Editing an antibody Fv against an NHLP leader peptide family natural product from Paenibacillus sp. MY03

Target sequence: MSTNDQALKELIIAKAWEDAAFKARLLADPKGTILHTFGIEIPEDIDLEAVTESSKKLYLVIPPAPVDMNTKKPFEAPQWP

Starting Fv: VH: QVQLQQSDAELVKPGASVKISCKASGYSFTFAQTHWVKQKPEQGLEWIGYILPSNGKTKYNEKFKGKATLTADKSSSTAYMQLNSLTSEDSAVYFCKMLLPLYWGQGTTLTVSS VL: DIVMTQSQKFMSTSLGNRVSVTCKASQNVDDSLAWFQQKPGQSPKTLIYSATSRFSGVPDRFTGSGSGTDFTLTINNVQSEDLAEYFCQQAYSGPQTFGGGTKLEIK

Computed backbone of the complex, before any changes:
Amino acid sequence: MSTNDQALKELIIAKAWEDAAFKARLLADPKGTILHTFGIEIPEDIDLEAVTESSKKLYLVIPPAPVDMNTKKPFEAPQWP
Amino acid sequence: QVQLQQSDAELVKPGASVKISCKASGYSFTFAQTHWVKQKPEQGLEWIGYILPSNGKTKYNEKFKGKATLTADKSSSTAYMQLNSLTSEDSAVYFCKMLLPLYWGQGTTLTVSS
Amino acid sequence: DIVMTQSQKFMSTSLGNRVSVTCKASQNVDDSLAWFQQKPGQSPKTLIYSATSRFSGVPDRFTGSGSGTDFTLTINNVQSEDLAEYFCQQAYSGPQTFGGGTKLEIK
Repeated sequence: MSTNDQALKELIIAKAWEDAAFKARLLADPKGTILHTFGIEIPEDIDLEAVTESSKKLYLVIPPAPVDMNTKKPFEAPQWP
Repeated sequence: QVQLQQSDAELVKPGASVKISCKASGYSFTFAQTHWVKQKPEQGLEWIGYILPSNGKTKYNEKFKGKATLTADKSSSTAYMQLNSLTSEDSAVYFCKMLLPLYWGQGTTLTVSS
Repeated sequence: DIVMTQSQKFMSTSLGNRVSVTCKASQNVDDSLAWFQQKPGQSPKTLIYSATSRFSGVPDRFTGSGSGTDFTLTINNVQSEDLAEYFCQQAYSGPQTFGGGTKLEIK
């Protein structure tokens, strides 16, 4: 996750913690809510889902495999796919 | 970490054009609206418009249509505002900022003098 | 256009006091209202967004309240560094518009 994405993510999360109405809107329509509140226009072809965690429900996020900085290729182990 | 660094003050003659820049760092410039604001001591703050760098979409305050032209260069993370047909009424400090209310550039003073 | 009115052009107070800066919108703006602080020769700095949310790094003695048309920025325990001009701004609809500003003096 880039530093730029992290700063935006932290801002959105902090707002959701302090504002229940915003949190409800964010969960129902994350792209629209982020646009209205922060002026961030996420492209139409990107799906964005907002979810809540609790002590009894966690999410393990598996991002795309990292790419080599020089070649833009996915990281690949020697003996398997 | 978010910074908006604007170009230096300008002194220009009536009828000229000027192009003010706003270089962004510390956030995803491509998907964030860059807004522009005019400040005059006696007339307060006025919203000029915005540009979305990802697709070049702009929205202008009707008062500034024809006066201001907003562009962006994604590769340099820099937004631009060109002001045309300058008059003394255009003398002001101009700010770039994110939509609300988060980060402002340092301002660019424009002086239009005969 | 939505007109934002700050009826108090100047306010004077003493250190440690509580002051309230008001902002009235000519029509409903929900919670799409921000408060800025501007010191002489500087760019505005964000204090409050979405009517009540403090921006990162803003002391908790600054609070925003209100919704719809009537909004208040309250500064508790005023400090010498609070000498500044305070503006509201709506971004609900039409061209974004700003209040005329309130200059806070500390005697």

Residues are numbered sequentially along each chain; antibody residues carry VH or VL, and all others are the target's. The structures were modeled, and every effect on binding is a prediction, not a measurement.

The site combined target helices, bearing Asn4, Leu11, Lys15 and Phe38, with a loop running from Gly39 to Pro43. Initially, CDR-H1 formed backbone hydrogen bonds with that loop, CDR-H2 met Glu41, CDR-H3 lay against Leu11 and Phe38, and VL contacted Lys15, His36 and Phe38. Each mutant was compared with the parent sequence, meaning the best design up to that point.

1. With VH Gly26Asn/Leu52Ala and VL Tyr49Asn, the binder was predicted to bind less tightly. VH Gly26 had grazed Asn4, VH Leu52 had rested on Glu41, and the framework residue VL Tyr49 had covered Lys15 and Phe38. Shrinking the latter two may have cost packing, but no reliable pose emerged.

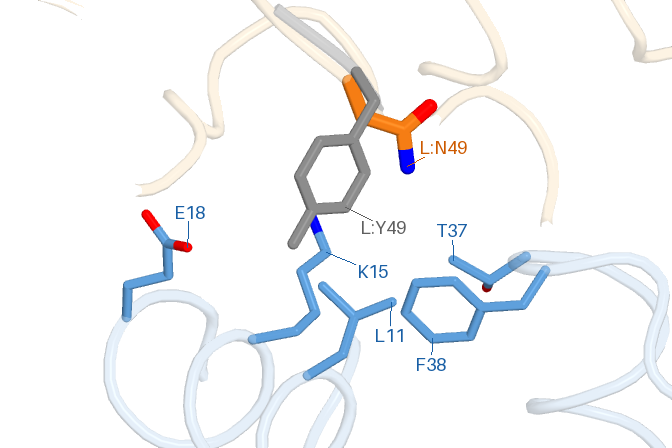
VL Tyr49Asn, overlaid on the parent pose near Lys15 and Phe38, with the old side chain gray, the new one orange and target residues blue. Here and below, any dashes link polar atoms that lie close in one sampled model; some don't hold up in repeat predictions, and the text doesn't count them.

2. The predicted result of VH Phe31Gln/Met98Leu was poorer binding. VH Phe31 had packed against Pro43, whereas VH Met98 had no stable contact. The mutant's pose was uncertain, though polar glutamine would plausibly suit a proline ring less well.

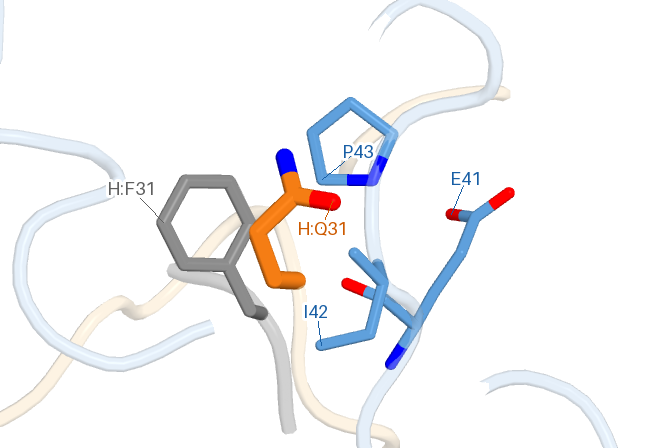
VH Phe31Gln beside Glu41, Ile42 and Pro43.

3. VH Ser28Ala/Leu99Val with VL Ser53Leu signaled a large loss of predicted affinity. The edits removed hydroxyls that had bonded to Asp5 and Lys15, respectively, and shortened a side chain resting on Phe38. Without a dependable pose, their costs could not be separated.

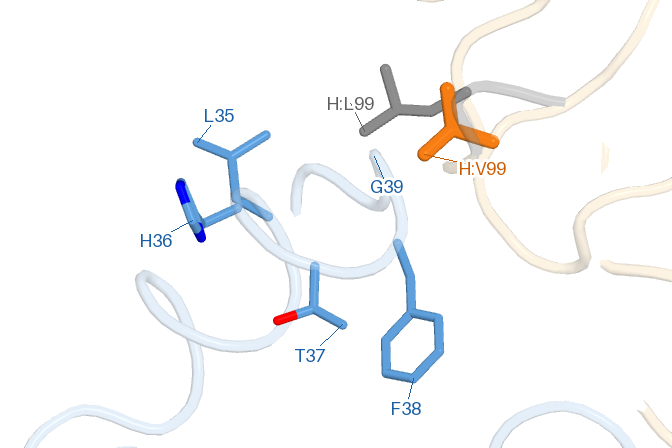
VH Leu99Val, overlaid on the parent pose near Phe38 and Gly39.

4. With VH Phe31Asn/Leu52Met, modeled binding weakened. A polar amide again replaced the ring against Pro43, while a more flexible chain replaced the leucine on Glu41. Lost hydrophobic packing was a reasonable suspect, although the mutant could not be placed confidently.

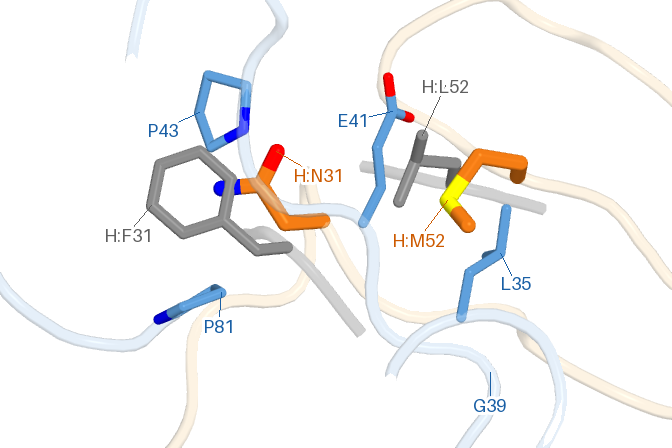
VH Phe31Asn/Leu52Met near Glu41 and Pro43.

5. The prediction for VH Leu100Lys and VL Tyr49Leu was much poorer binding. VH Leu100 had only brushed Thr37, while VL Tyr49 had offered Lys15 and Phe38 a flat aromatic face that leucine lacks. No trustworthy pose showed which edit mattered.

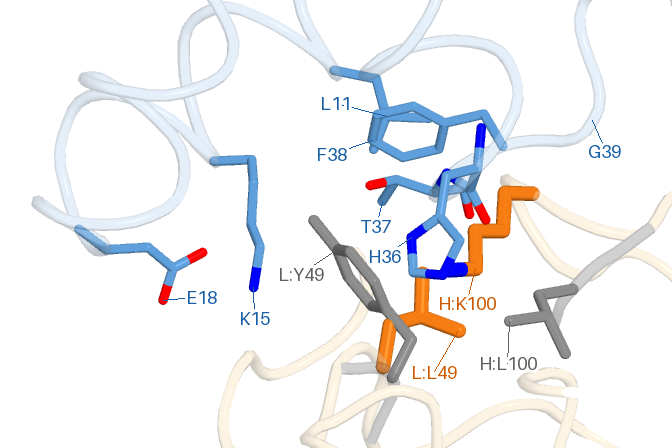
VH Leu100Lys and VL Tyr49Leu, overlaid on the parent pose near Lys15, Thr37 and Phe38.

6. VH Leu100Asn with VL Tyr49Asp pointed to a loss of predicted affinity, and the pose was unresolved. Aspartate might in principle pair with Lys15, but it could hardly cover Phe38 as tyrosine had. The accompanying edit made the residue beside Thr37 polar.

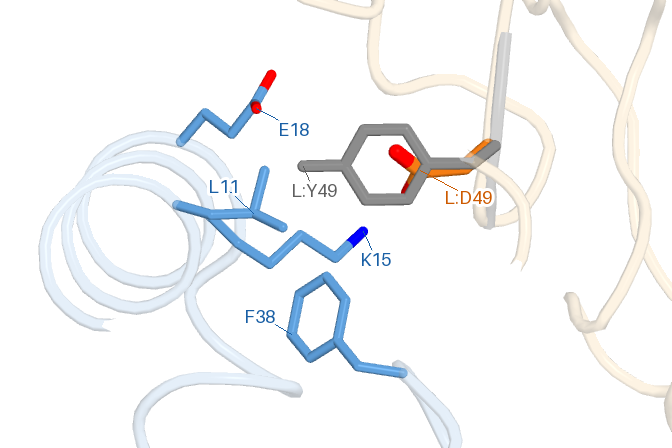
VL Tyr49Asp, overlaid on the parent pose near Lys15, Glu18 and Phe38.

7. With VH Gln33Arg and VL Ser32Ala, the binder was expected to bind about as tightly. VH Arg33 kept the backbone bond to Gly39, lost the packing there, and turned a hydrogen bond with Glu41 into a salt bridge. VL Ala32 gave up a hydrogen bond to His36. Gains and losses may have canceled, and the starting Fv remained the parent sequence.

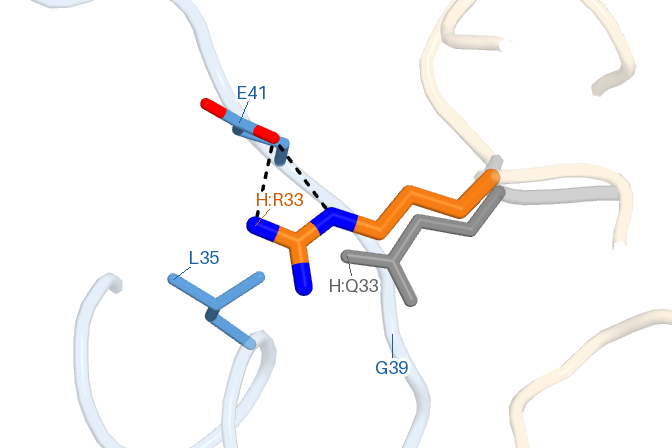
VH Gln33Arg beside Gly39 and Glu41.

8. The computed outcome of VH Tyr27Ala and VL Ser56Arg was improved binding, and both edits entered the parent sequence. VH position 27 went from a backbone bond with Asn4 to a glancing contact, and VL Arg56 came just within reach of Ala7 and Leu11. These contacts explained little, but VH Leu100 now packed against Phe38 and Gly39, suggesting that the interface had resettled.

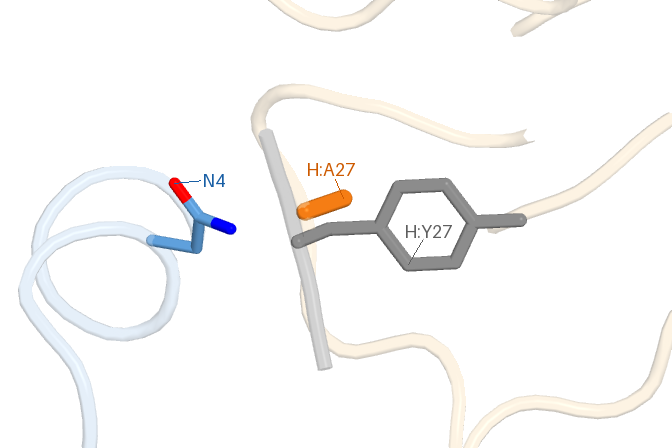
VH Tyr27Ala beside Asn4.

9. VH Phe31Leu/Leu100Val registered a drop in predicted affinity. VH Leu31 still met Pro43 and bonded to the Glu41 backbone. VH Val100 kept its backbone bond to Phe38 but no longer packed against Phe38 or Gly39, so the shorter side chain probably contributed.

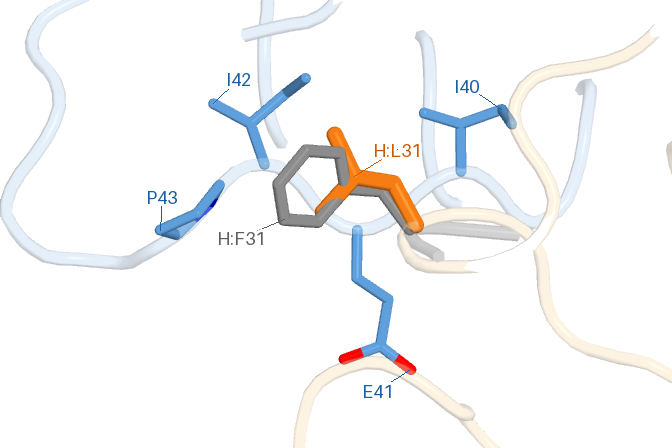
VH Phe31Leu beside Glu41 and Pro43.

10. With VH Gly26Tyr and VL Tyr49Lys, predicted binding was far weaker, and no convincing pose was found. A bulky ring replaced the glycine skirting Asn4 and Ala7. Lysine removed the aromatic cover over Lys15, Thr37 and Phe38, and may also have repelled Lys15.

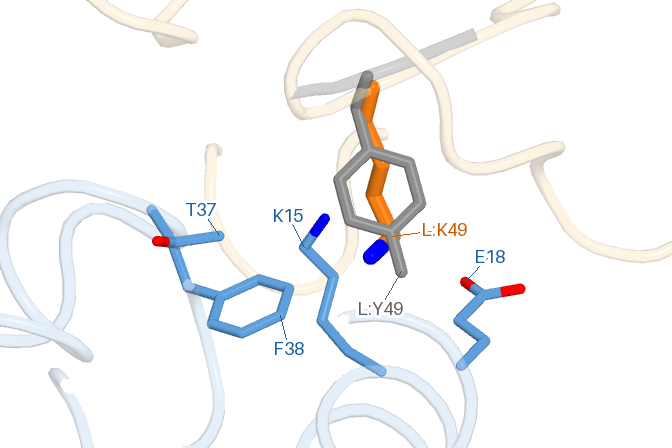
VL Tyr49Lys, overlaid on the parent pose near Lys15, Thr37 and Phe38.

11. The forecast for VH Ser28Lys/Leu100Val/Leu102Ile was poorer binding. VH Ser28 had only grazed Asn4, but both leucines had lain against Phe38. Valine and isoleucine branch close to the backbone and may have fitted that ring less well; the uncertain pose left this open.

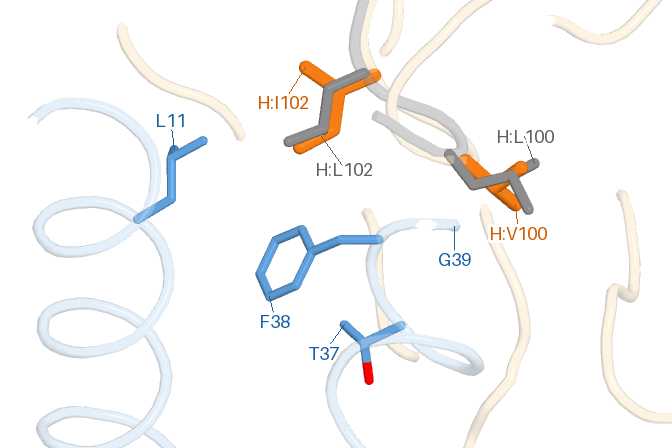
VH Leu100Val/Leu102Ile near Leu11 and Phe38.

12. VH Gly26Asn/Lys57Tyr indicated a loss of modeled affinity. VH Asn26 stayed at the fringe, near Asn4 but no longer Ala7. VH Tyr57 made no lasting contact where lysine had formed a salt bridge with Glu41, making that lost charge pair the likelier cause.

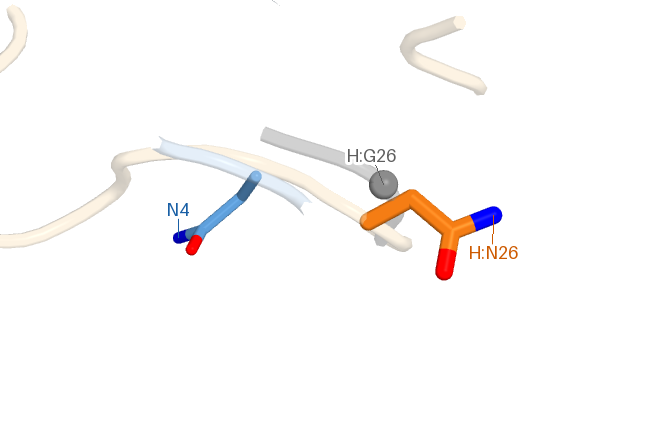
VH Gly26Asn beside Asn4.

13. With VH Leu100Phe/Pro101Tyr, predicted binding was essentially unchanged, and neither edit was kept. VH Phe100 spread across His36 to Gly39, while position 101 still only skimmed Thr37. VH Phe31 gained Ile42 and VH Leu99 gained Leu8, but VL Tyr49 lost its packing on Thr37. Broader contact alone was evidently not enough.

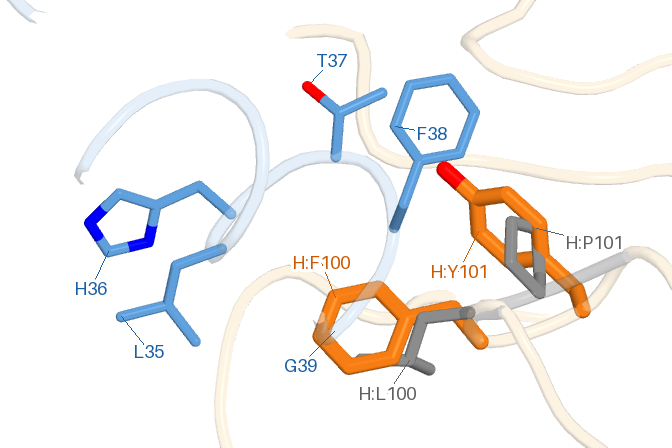
VH Leu100Phe/Pro101Tyr along His36, Thr37, Phe38 and Gly39.

14. The modeled result of VH Phe31Trp/Leu99Phe was improved binding, and this mutant became the parent sequence. VH Trp31 preserved the Glu41 backbone bond and extended its packing from Pro43 to Ile42 and Ile46. VH Phe99 added Leu8 and Leu11 to its predecessor's contact with Ile40. Both larger rings appeared to cover more hydrophobic surface, though neither was tested alone.

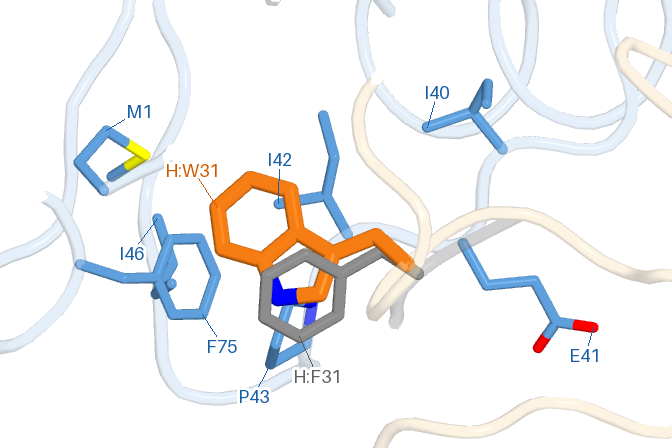
VH Phe31Trp among Ile42, Pro43 and Ile46.

15. VH Leu100Lys/Pro101Asp with VL Ala91Ser signaled a gain in predicted affinity, and all three were carried forward. VH Lys100 retained the backbone bond to Phe38, traded packing on Gly39 for His36 and Thr37, and hydrogen-bonded to the His36 backbone. Lysine's long stem and amine plausibly suited this helix end, so its showing in mutant 5 may have reflected the accompanying edit or the earlier parent. VH Asp101 and VL Ser91 made no persistent contact, while VL Ser53 gained a bond to Glu18.

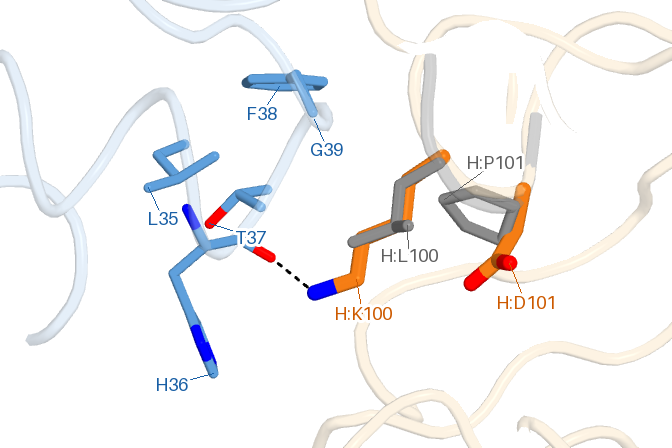
VH Leu100Lys/Pro101Asp near His36, Thr37 and Phe38.

16. With VH Ala32Val/Leu102Thr/Tyr103Glu, the binder was predicted to bind much less tightly. VH position 32 still just reached Gly39 and Ile40. VH Thr102 lost leucine's packing on Leu11 and Phe38, VH Glu103 lost a light touch on Leu11, and VL Phe55 also left Leu11. Uncovering this hydrophobic patch probably outweighed a new contact between VH Trp31 and Gln79.

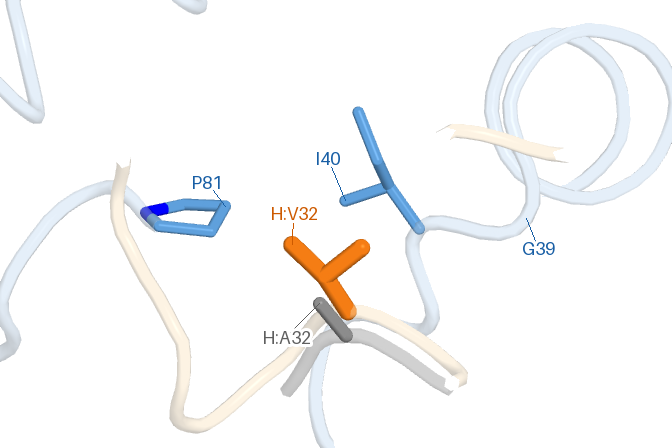
VH Ala32Val beside Gly39 and Ile40.

17. The prediction for VH Ser28Met/Thr34Met was improved binding, and both edits were retained. VH Ser28 had packed against Pro81; methionine instead lightly touched Asn4, Asp5, Leu8, Ile40 and Pro81. VH position 34 had no stable target contact before or after, and VL Ser53 lost its bond to Glu18. The contacts offered no clear explanation.

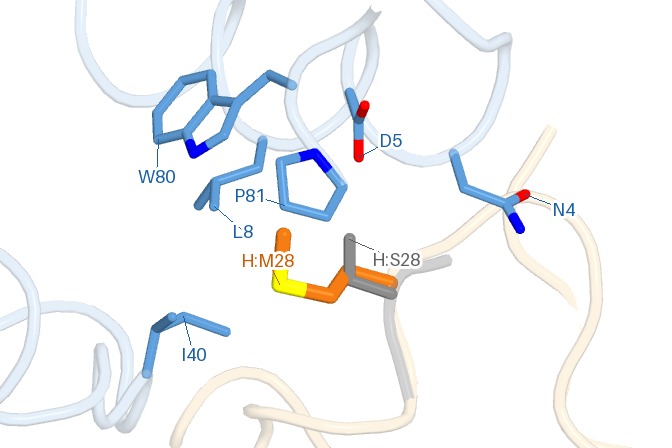
VH Ser28Met among Asn4, Asp5, Leu8, Ile40 and Pro81.

The best design combined VH Tyr27Ala/Ser28Met/Phe31Trp/Thr34Met/Leu99Phe/Leu100Lys/Pro101Asp with VL Ser56Arg/Ala91Ser. Its interface was modeled with confidence, and its predicted binding far exceeded that of the starting Fv.

Final Fv: VH: QVQLQQSDAELVKPGASVKISCKASGAMFTWAQMHWVKQKPEQGLEWIGYILPSNGKTKYNEKFKGKATLTADKSSSTAYMQLNSLTSEDSAVYFCKMFKDLYWGQGTTLTVSS VL: DIVMTQSQKFMSTSLGNRVSVTCKASQNVDDSLAWFQQKPGQSPKTLIYSATSRFRGVPDRFTGSGSGTDFTLTINNVQSEDLAEYFCQQSYSGPQTFGGGTKLEIK

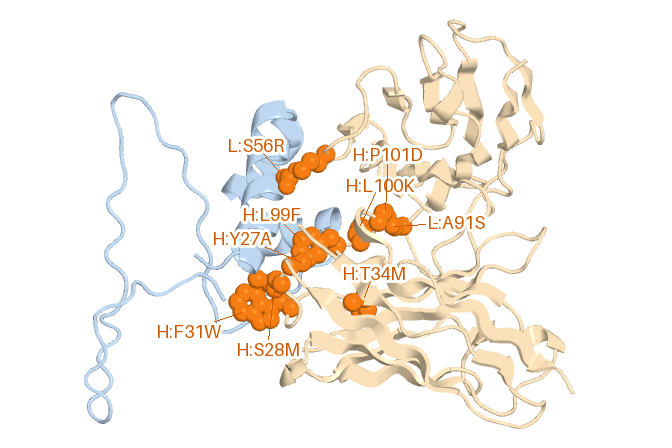
The final complex, with the target pale blue, the binder pale orange and side chains differing from the start as orange spheres.

Against this target, the predictions favored broad hydrophobic cover: tryptophan at VH 31 over Ile42, Pro43 and Ile46, phenylalanine at VH 99 over Leu8, Leu11 and Ile40, leucine at VH 102 against Leu11 and Phe38, and tyrosine at VL 49 across Lys15 and Phe38. Backbone bonds from VH 31, 33 and 100 held Glu41, Gly39 and Phe38, respectively. Around this core, long basic side chains found partners, with VH Lys57 meeting Glu41, VH Lys100 the His36 backbone and, in the final model, VL Arg56 reaching Glu10. VL Ser53 supplied a hydroxyl for Lys15.

The predictions disfavored mutants that replaced VL Tyr49, VH Gly26, VH Leu52, VH Lys57 or VH Leu102, placed smaller or polar residues at VH 31, or put valine at VH 99 or 100. Because every mutant carried several edits, these preferences remain inferences.